Client: The target is holo-[acyl-carrier-protein] synthase from Sphingomonadales: MLIGIGADILQIERFRRSLARFGRGYLEEVFSEEELARSRVAANLTEASFYARAFCAKEACAKALGTGIDETVDWYDISVDQSTSPATITLSGGAITRLAALTPTGFQSVISLDLGSKNGLAQACVMISVVQTGQ

The starting design is a 69-residue minibinder: SEEELKEKNQKIIKRFSEILEKYEEEGLDLEEAFKEFAKYLGKLNGPEDAKEYQEEFRDFFKKLKDEIN

Backbone model:
Amino acid sequence: MLIGIGADILQIERFRRSLARFGRGYLEEVFSEEELARSRVAANLTEASFYARAFCAKEACAKALGTGIDETVDWYDISVDQSTSPATITLSGGAITRLAALTPTGFQSVISLDLGSKNGLAQACVMISVVQTGQ
Amino acid sequence: SEEELKEKNQKIIKRFSEILEKYEEEGLDLEEAFKEFAKYLGKLNGPEDAKEYQEEFRDFFKKLKDEIN
Repeated sequence: MLIGIGADILQIERFRRSLARFGRGYLEEVFSEEELARSRVAANLTEASFYARAFCAKEACAKALGTGIDETVDWYDISVDQSTSPATITLSGGAITRLAALTPTGFQSVISLDLGSKNGLAQACVMISVVQTGQ
Repeated sequence: SEEELKEKNQKIIKRFSEILEKYEEEGLDLEEAFKEFAKYLGKLNGPEDAKEYQEEFRDFFKKLKDEIN
């Protein structure tokens, strides 16, 4: 049963200009130390492309949760790992609480993520589904 | 199973991403993008989910159109 859908698209050059203007603090407001420590080499991406993709994934996930990024679901509550194929999302804090509220008793949730970049755009799509526990 | 659902959803979300990308490159109307995606959903094995997925994605495409405008 599909319970949430989110997507986000962003111009990588706009993201790069913001990063250049505001510096590393721009990244630190959105990405945890763990996320910032992850290697970009396996993805073969520029810094701007790598983080723009992850930014889109966080936005898409928050939209799929039905809140967007707000006072209850924050940037750090949604962790994105691009070292796997497919890339993965891990929820904590307000995000995992929100997911639990959307998940019926006797069901478990499944989060699916696709993210990428092409022609100067970063994009991410998230689906949240539920399945009966043990099915 | 959870594993089967993950695999199915990964295929669906990949196709969704491809259609959105095509829309951006070719200037397709979001309404036309949804029509193409709904046709894909209608061809999936097990029609029991096809209608639900088409309805949820229809609502999503409406929201996405409003965000762009």

How does it sit?

Consultant: Its first and third helices lie against the target's strands. Binder Ile13 covers target residues 112–114 and 125–127, while binder Tyr53, Phe57 and Phe60 meet a greasy patch around target Leu2, Ile5 and Met127. All structures and binding effects here come from prediction, not laboratory measurement.

Client: Is binding lost on mutating tyrosine 53 to phenylalanine?

Consultant: Yes, predicted binding declines sharply, with no reliable pose. Tyr53 rests against target Met127, and only its hydroxyl is removed, so the contacts don't explain this.

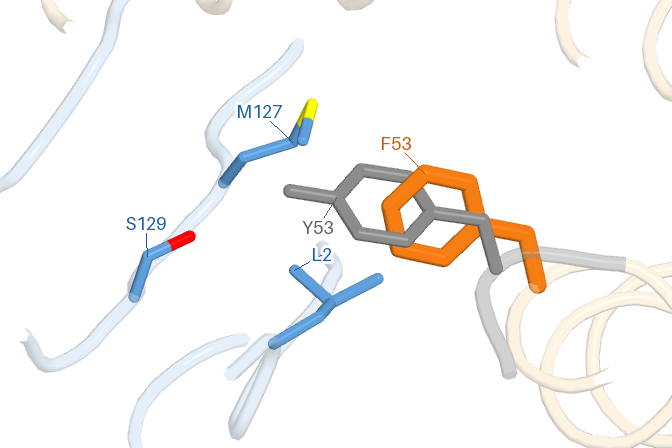
Tyrosine 53 (gray) to phenylalanine (orange), overlaid on the earlier pose, with target Leu2, Met127 and Ser129 (blue). Here and below, any dashes link polar atoms that lie close in one sampled model; the text goes by what most predictions agree on, which may be fewer bonds.

Client: How does glutamate 24 to histidine affect the bound state?

Consultant: The modelled complex is stabilised. This first-helix position trades target Leu121 for Ile9, whose hydrocarbon may suit a ring better than a carboxylate. This candidate becomes the parent sequence.

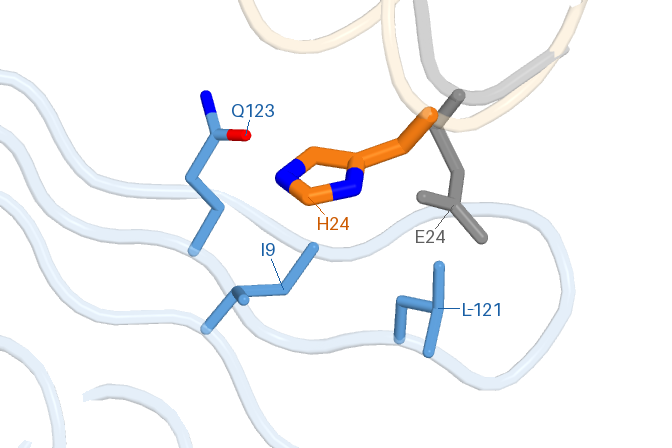
Glutamate 24 to histidine, with target Ile9, Leu121 and Gln123.

Client: Is the effect of phenylalanine 57 to isoleucine positive, negative or null?

Consultant: Strongly negative in prediction, without a trustworthy pose. Phe57 spans target Leu2, Ile5 and Met127, which a smaller, branched side chain probably cannot do.

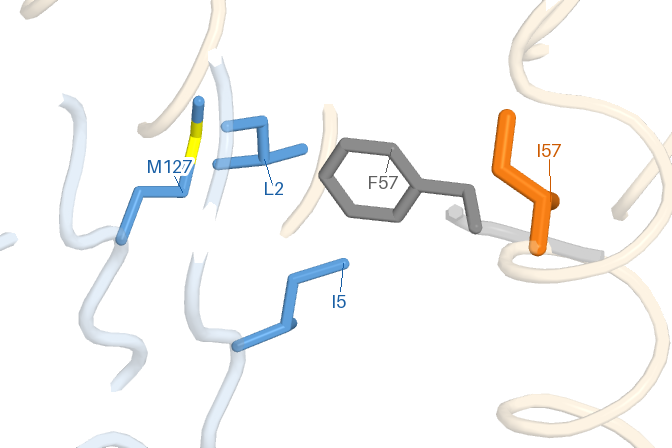
Phenylalanine 57 to isoleucine, overlaid on the earlier pose, with target Leu2, Ile5 and Met127.

Client: How would leucine 5 and phenylalanine 57, both to glutamine, change the interaction?

Consultant: They are expected to weaken it greatly, leaving placement uncertain. Leu5 touches target Val110 and Val131, so both mutations put polar amides into hydrophobic sites.

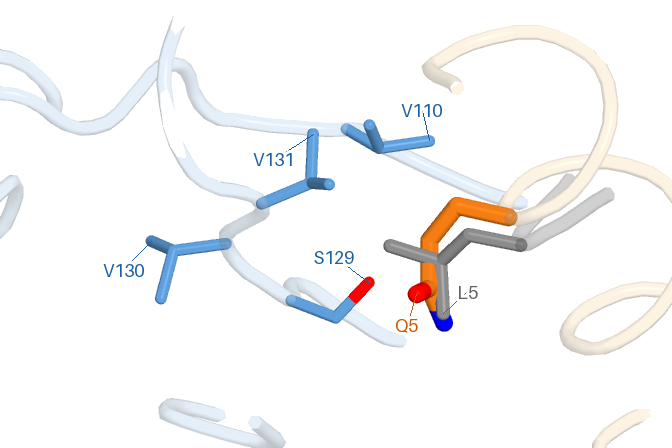
Leucine 5 to glutamine, with target Val110, Ser129 and Val131.

Client: Would lysine 6 to phenylalanine, isoleucine 13 to tryptophan, tyrosine 53 to methionine and phenylalanine 57 to leucine leave binding unaffected?

Consultant: No, predicted binding drops steeply, and no dependable pose emerges. Tryptophan may overcrowd Ile13's site, but the other mutations also disturb contacts, including those with target Val110 and Leu2.

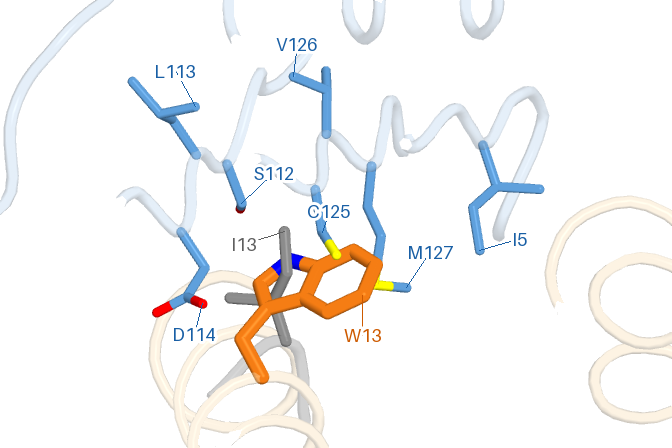
Isoleucine 13 to tryptophan, with target Ser112, Cys125 and Met127.

Client: Is binding lost with asparagine 9 to aspartate and tyrosine 53 to histidine?

Consultant: Yes, computed binding falls heavily, with the pose unresolved. Asn9 touches target Met127 and hydrogen-bonds to Ser129. Burying a charge there could be costly, as could shrinking the ring beside target Leu2.

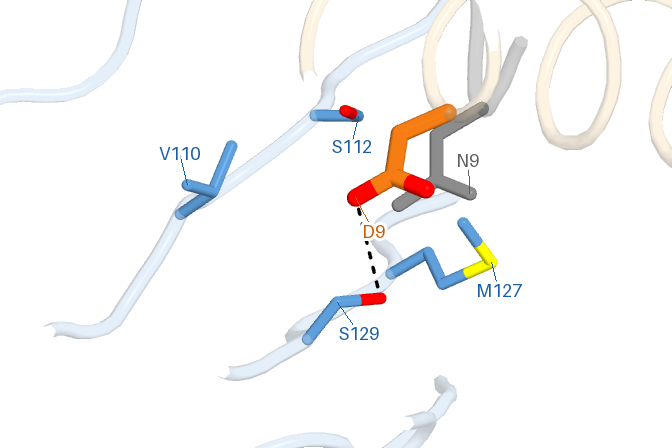
Asparagine 9 to aspartate, with target Met127 and Ser129.

Client: What do leucine 5 to phenylalanine, serine 17 to arginine, glutamate 52 to asparagine and glutamate 56 to lysine do to the bound state?

Consultant: They stabilise it in the model. Ser17 hydrogen-bonds to target Asp114 and Gln123; arginine makes a salt bridge with Asp114, still bonds to Gln123 and adds a hydrogen bond to Leu115's backbone. Phe5 adds target Ser129 to its contacts, while positions 52 and 56 keep theirs. Binder Tyr53 replaces Asn9 in bonding to Ser129. No mutation can be credited alone, and all enter the parent sequence.

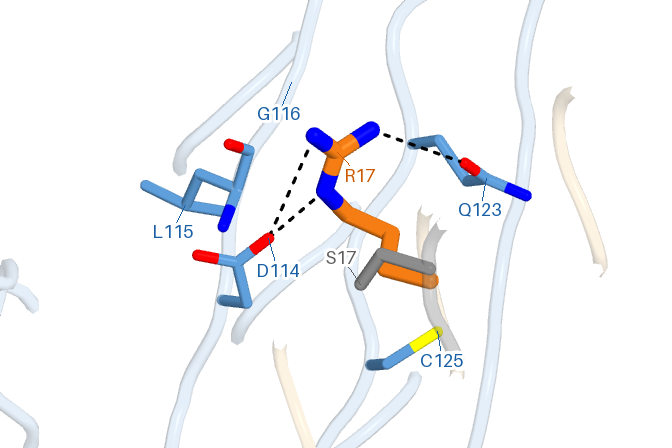
Serine 17 to arginine, with target Asp114, Leu115 and Gln123.

Client: What is the effect of lysine 14 to leucine, arginine 17 to glutamine, lysine 56 to arginine and phenylalanine 57 to tyrosine?

Consultant: Markedly negative for predicted affinity, with no credible pose. Both positive charges beside target Asp114 disappear, and position 57 brings a hydroxyl to the greasy patch. Either could contribute.

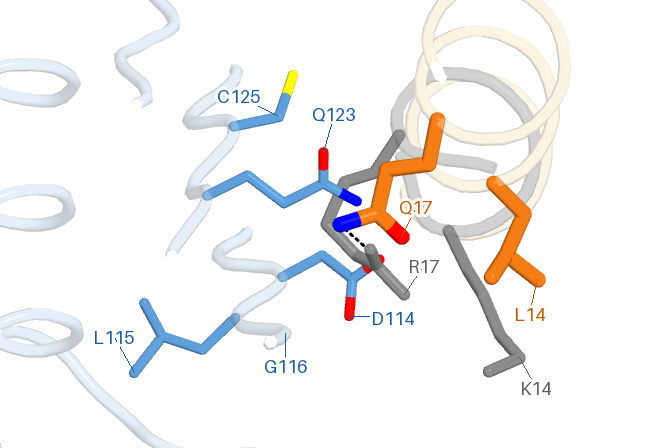
Arginine 17 to glutamine and lysine 14 to leucine, with target Asp114 and Gln123.

Client: How would leucine 20 to phenylalanine change the interaction?

Consultant: It would weaken it substantially, by prediction. Leu20 only grazes target Ala7, Gln123 and Cys125, whereas phenylalanine presses against Ile9 and Gln123. The bond to target Ser129 passes back from binder Tyr53 to Asn9, so the ring may shift the fit despite adding contact.

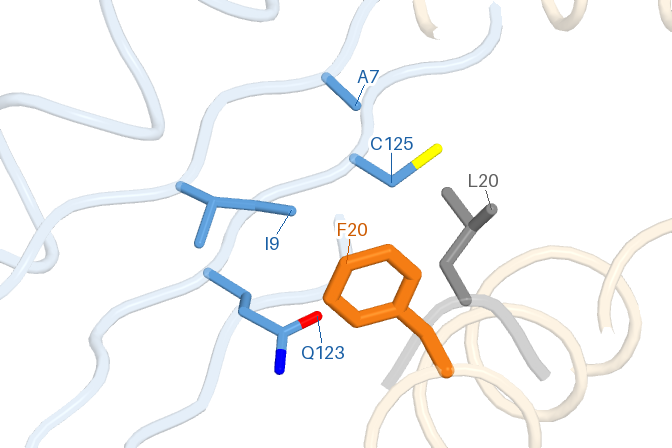
Leucine 20 to phenylalanine, with target Ala7, Ile9, Gln123 and Cys125.

Client: Would asparagine 9 to glutamine leave binding unaffected?

Consultant: Yes, predicted binding is essentially unaffected. The longer amide still touches target Met127 and gains a hydrogen bond to Ser129, while binder Glu2 loses its bond to target Gln108. The parent sequence keeps asparagine.

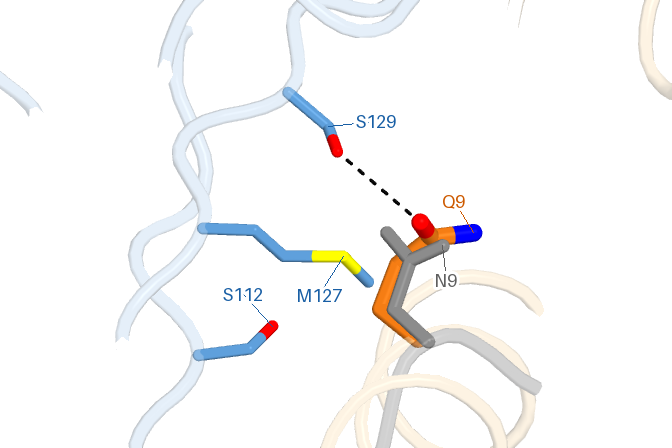
Asparagine 9 to glutamine, with target Met127 and Ser129.

Client: Is binding lost with serine 1 to glutamine, isoleucine 13 to glutamine, arginine 17 to serine and phenylalanine 57 to tryptophan?

Consultant: Yes, modelled binding declines severely, without a convincing pose. Ser1 is peripheral, but the others make a central hydrophobic position polar, remove the salt bridge to target Asp114 and enlarge the ring facing target Ile5.

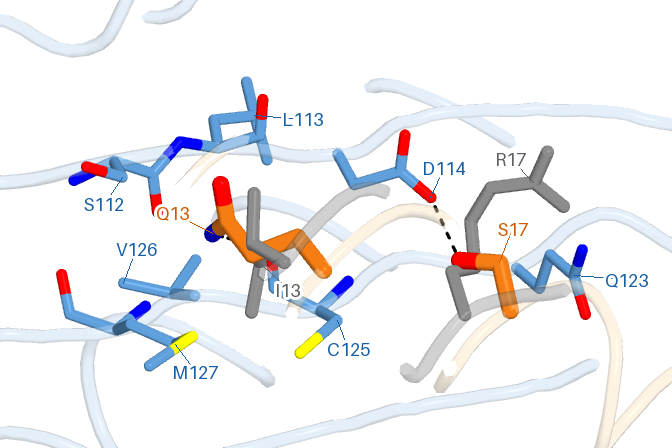
Isoleucine 13 to glutamine and arginine 17 to serine, with target Asp114, Cys125 and Met127.

Client: How does the bound state respond to glutamate 2 to aspartate, phenylalanine 5 to leucine, isoleucine 13 to valine and leucine 20 to tyrosine?

Consultant: It is predicted to be greatly destabilised, its geometry uncertain. Shorter side chains might loosen the hold on target Gln108, Val110 and Met127. Tyr20 is a particular suspect, given how phenylalanine fares there.

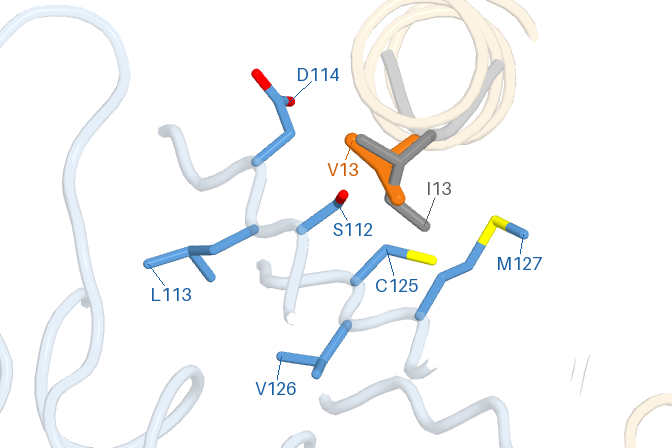
Isoleucine 13 to valine, with target Ser112, Cys125 and Met127.

Client: What is the effect of lysine 6 to aspartate, isoleucine 13 to leucine, phenylalanine 16 to methionine and glutamate 21 to arginine?

Consultant: Strongly negative for computed affinity. Leu13 and Met16 largely preserve their contacts, and Asp6 trades target Val110 for a hydrogen bond to Ser112. However, Arg21 sits near the like charge of target Lys118, whose salt bridge with binder Glu25 disappears. Repulsion plausibly contributes.

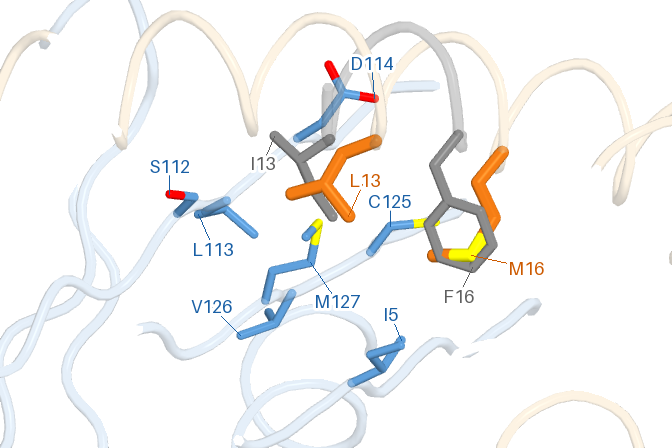
Isoleucine 13 to leucine and phenylalanine 16 to methionine, with target Ile5, Cys125 and Met127.

Client: How would tyrosine 53 to phenylalanine change the interaction in the current parent sequence?

Consultant: Again, it is expected to weaken it greatly. The ring moves from target Leu2 and Met127 to Ile5, losing the hydrogen bond to Ser129, and binder Asn52 and Lys56 lose contacts. The hydroxyl may help position the third helix, though the starting design needs it even without that bond.

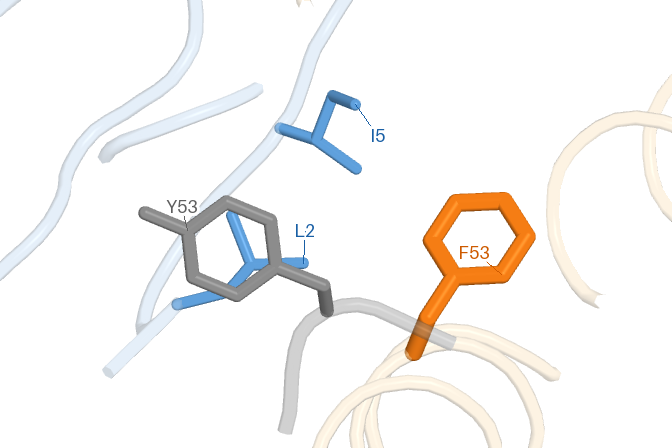
Tyrosine 53 to phenylalanine, with the old binder overlaid on the new pose, beside target Leu2 and Ile5.

Client: Would glutamate 2 to leucine and isoleucine 13 to valine leave binding unaffected?

Consultant: No, predicted binding rises. Leu2 lies against target Gln108, giving up glutamate's hydrogen bonds. Val13 loses target Asp114 but retains Ser112, Cys125, Val126 and Met127, and binder Phe5 reaches target Val130. The helix may seat better, though neither mutation is isolated. Valine evidently can fit here, and both join the parent sequence.

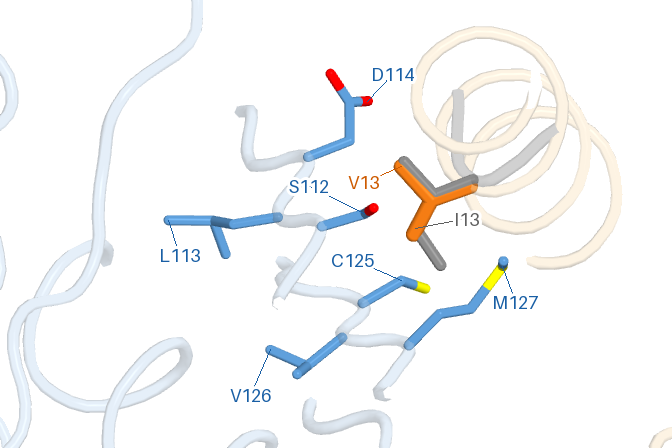
Isoleucine 13 to valine, with target Ser112, Asp114, Cys125 and Met127.

Client: Is binding lost with glutamate 21 to glutamine and histidine 24 to phenylalanine?

Consultant: No, it's preserved in prediction. Gln21 stays against target Lys118 and adds Gln123, while Phe24 keeps the contact with target Ile9, suggesting either ring serves. The parent sequence stands.

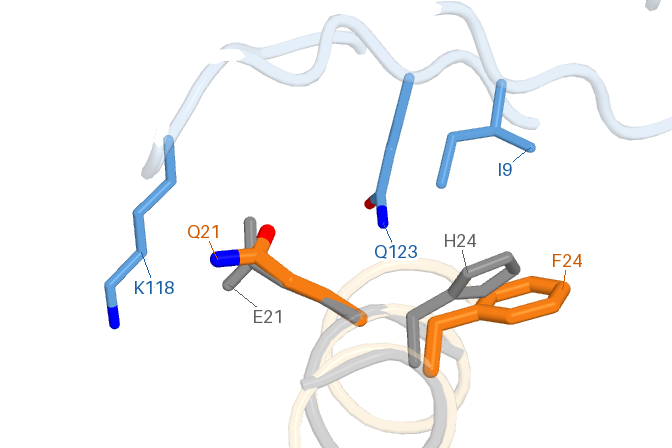
Glutamate 21 to glutamine and histidine 24 to phenylalanine, with target Ile9, Lys118 and Gln123.

Client: Which design is best overall?

Consultant: The candidate that introduces Leu2 and Val13, with a confidently modelled interface and far better predicted binding than the start: SLEEFKEKNQKIVKRFREILEKYHEEGLDLEEAFKEFAKYLGKLNGPEDAKNYQEKFRDFFKKLKDEIN

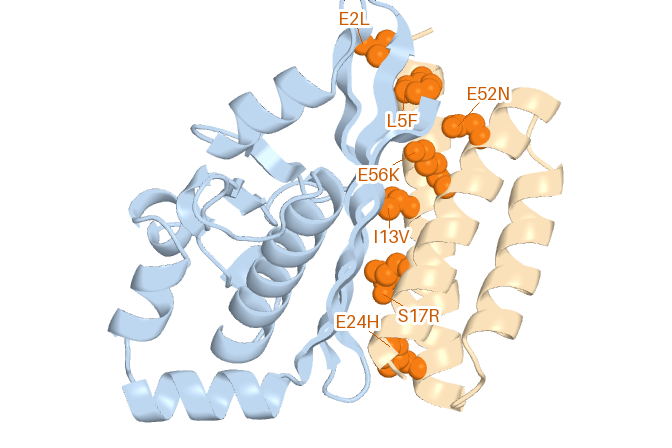
The final complex, target pale blue and binder pale orange, with side chains that differ from the start as orange spheres.

Client: What does this target want from a binder?

Consultant: The predictions favor a hydrophobic core: binder Phe5 against target Val110 and Val131, valine or isoleucine at 13 against target Cys125 and Met127, and binder Phe16, Tyr53, Phe57 and Phe60 across the patch around target Leu2 and Ile5. Around that core, they favor binder Arg17 by target Asp114, Glu25 by target Lys118, a neutral amide at 9 and a ring at 24 facing target Ile9.

They disfavor removing Tyr53's hydroxyl, replacing Phe57 or putting an aromatic ring at 20. On weaker evidence from combined mutations, they also discourage bulky or polar residues at 13 and positive charge beside target Lys118.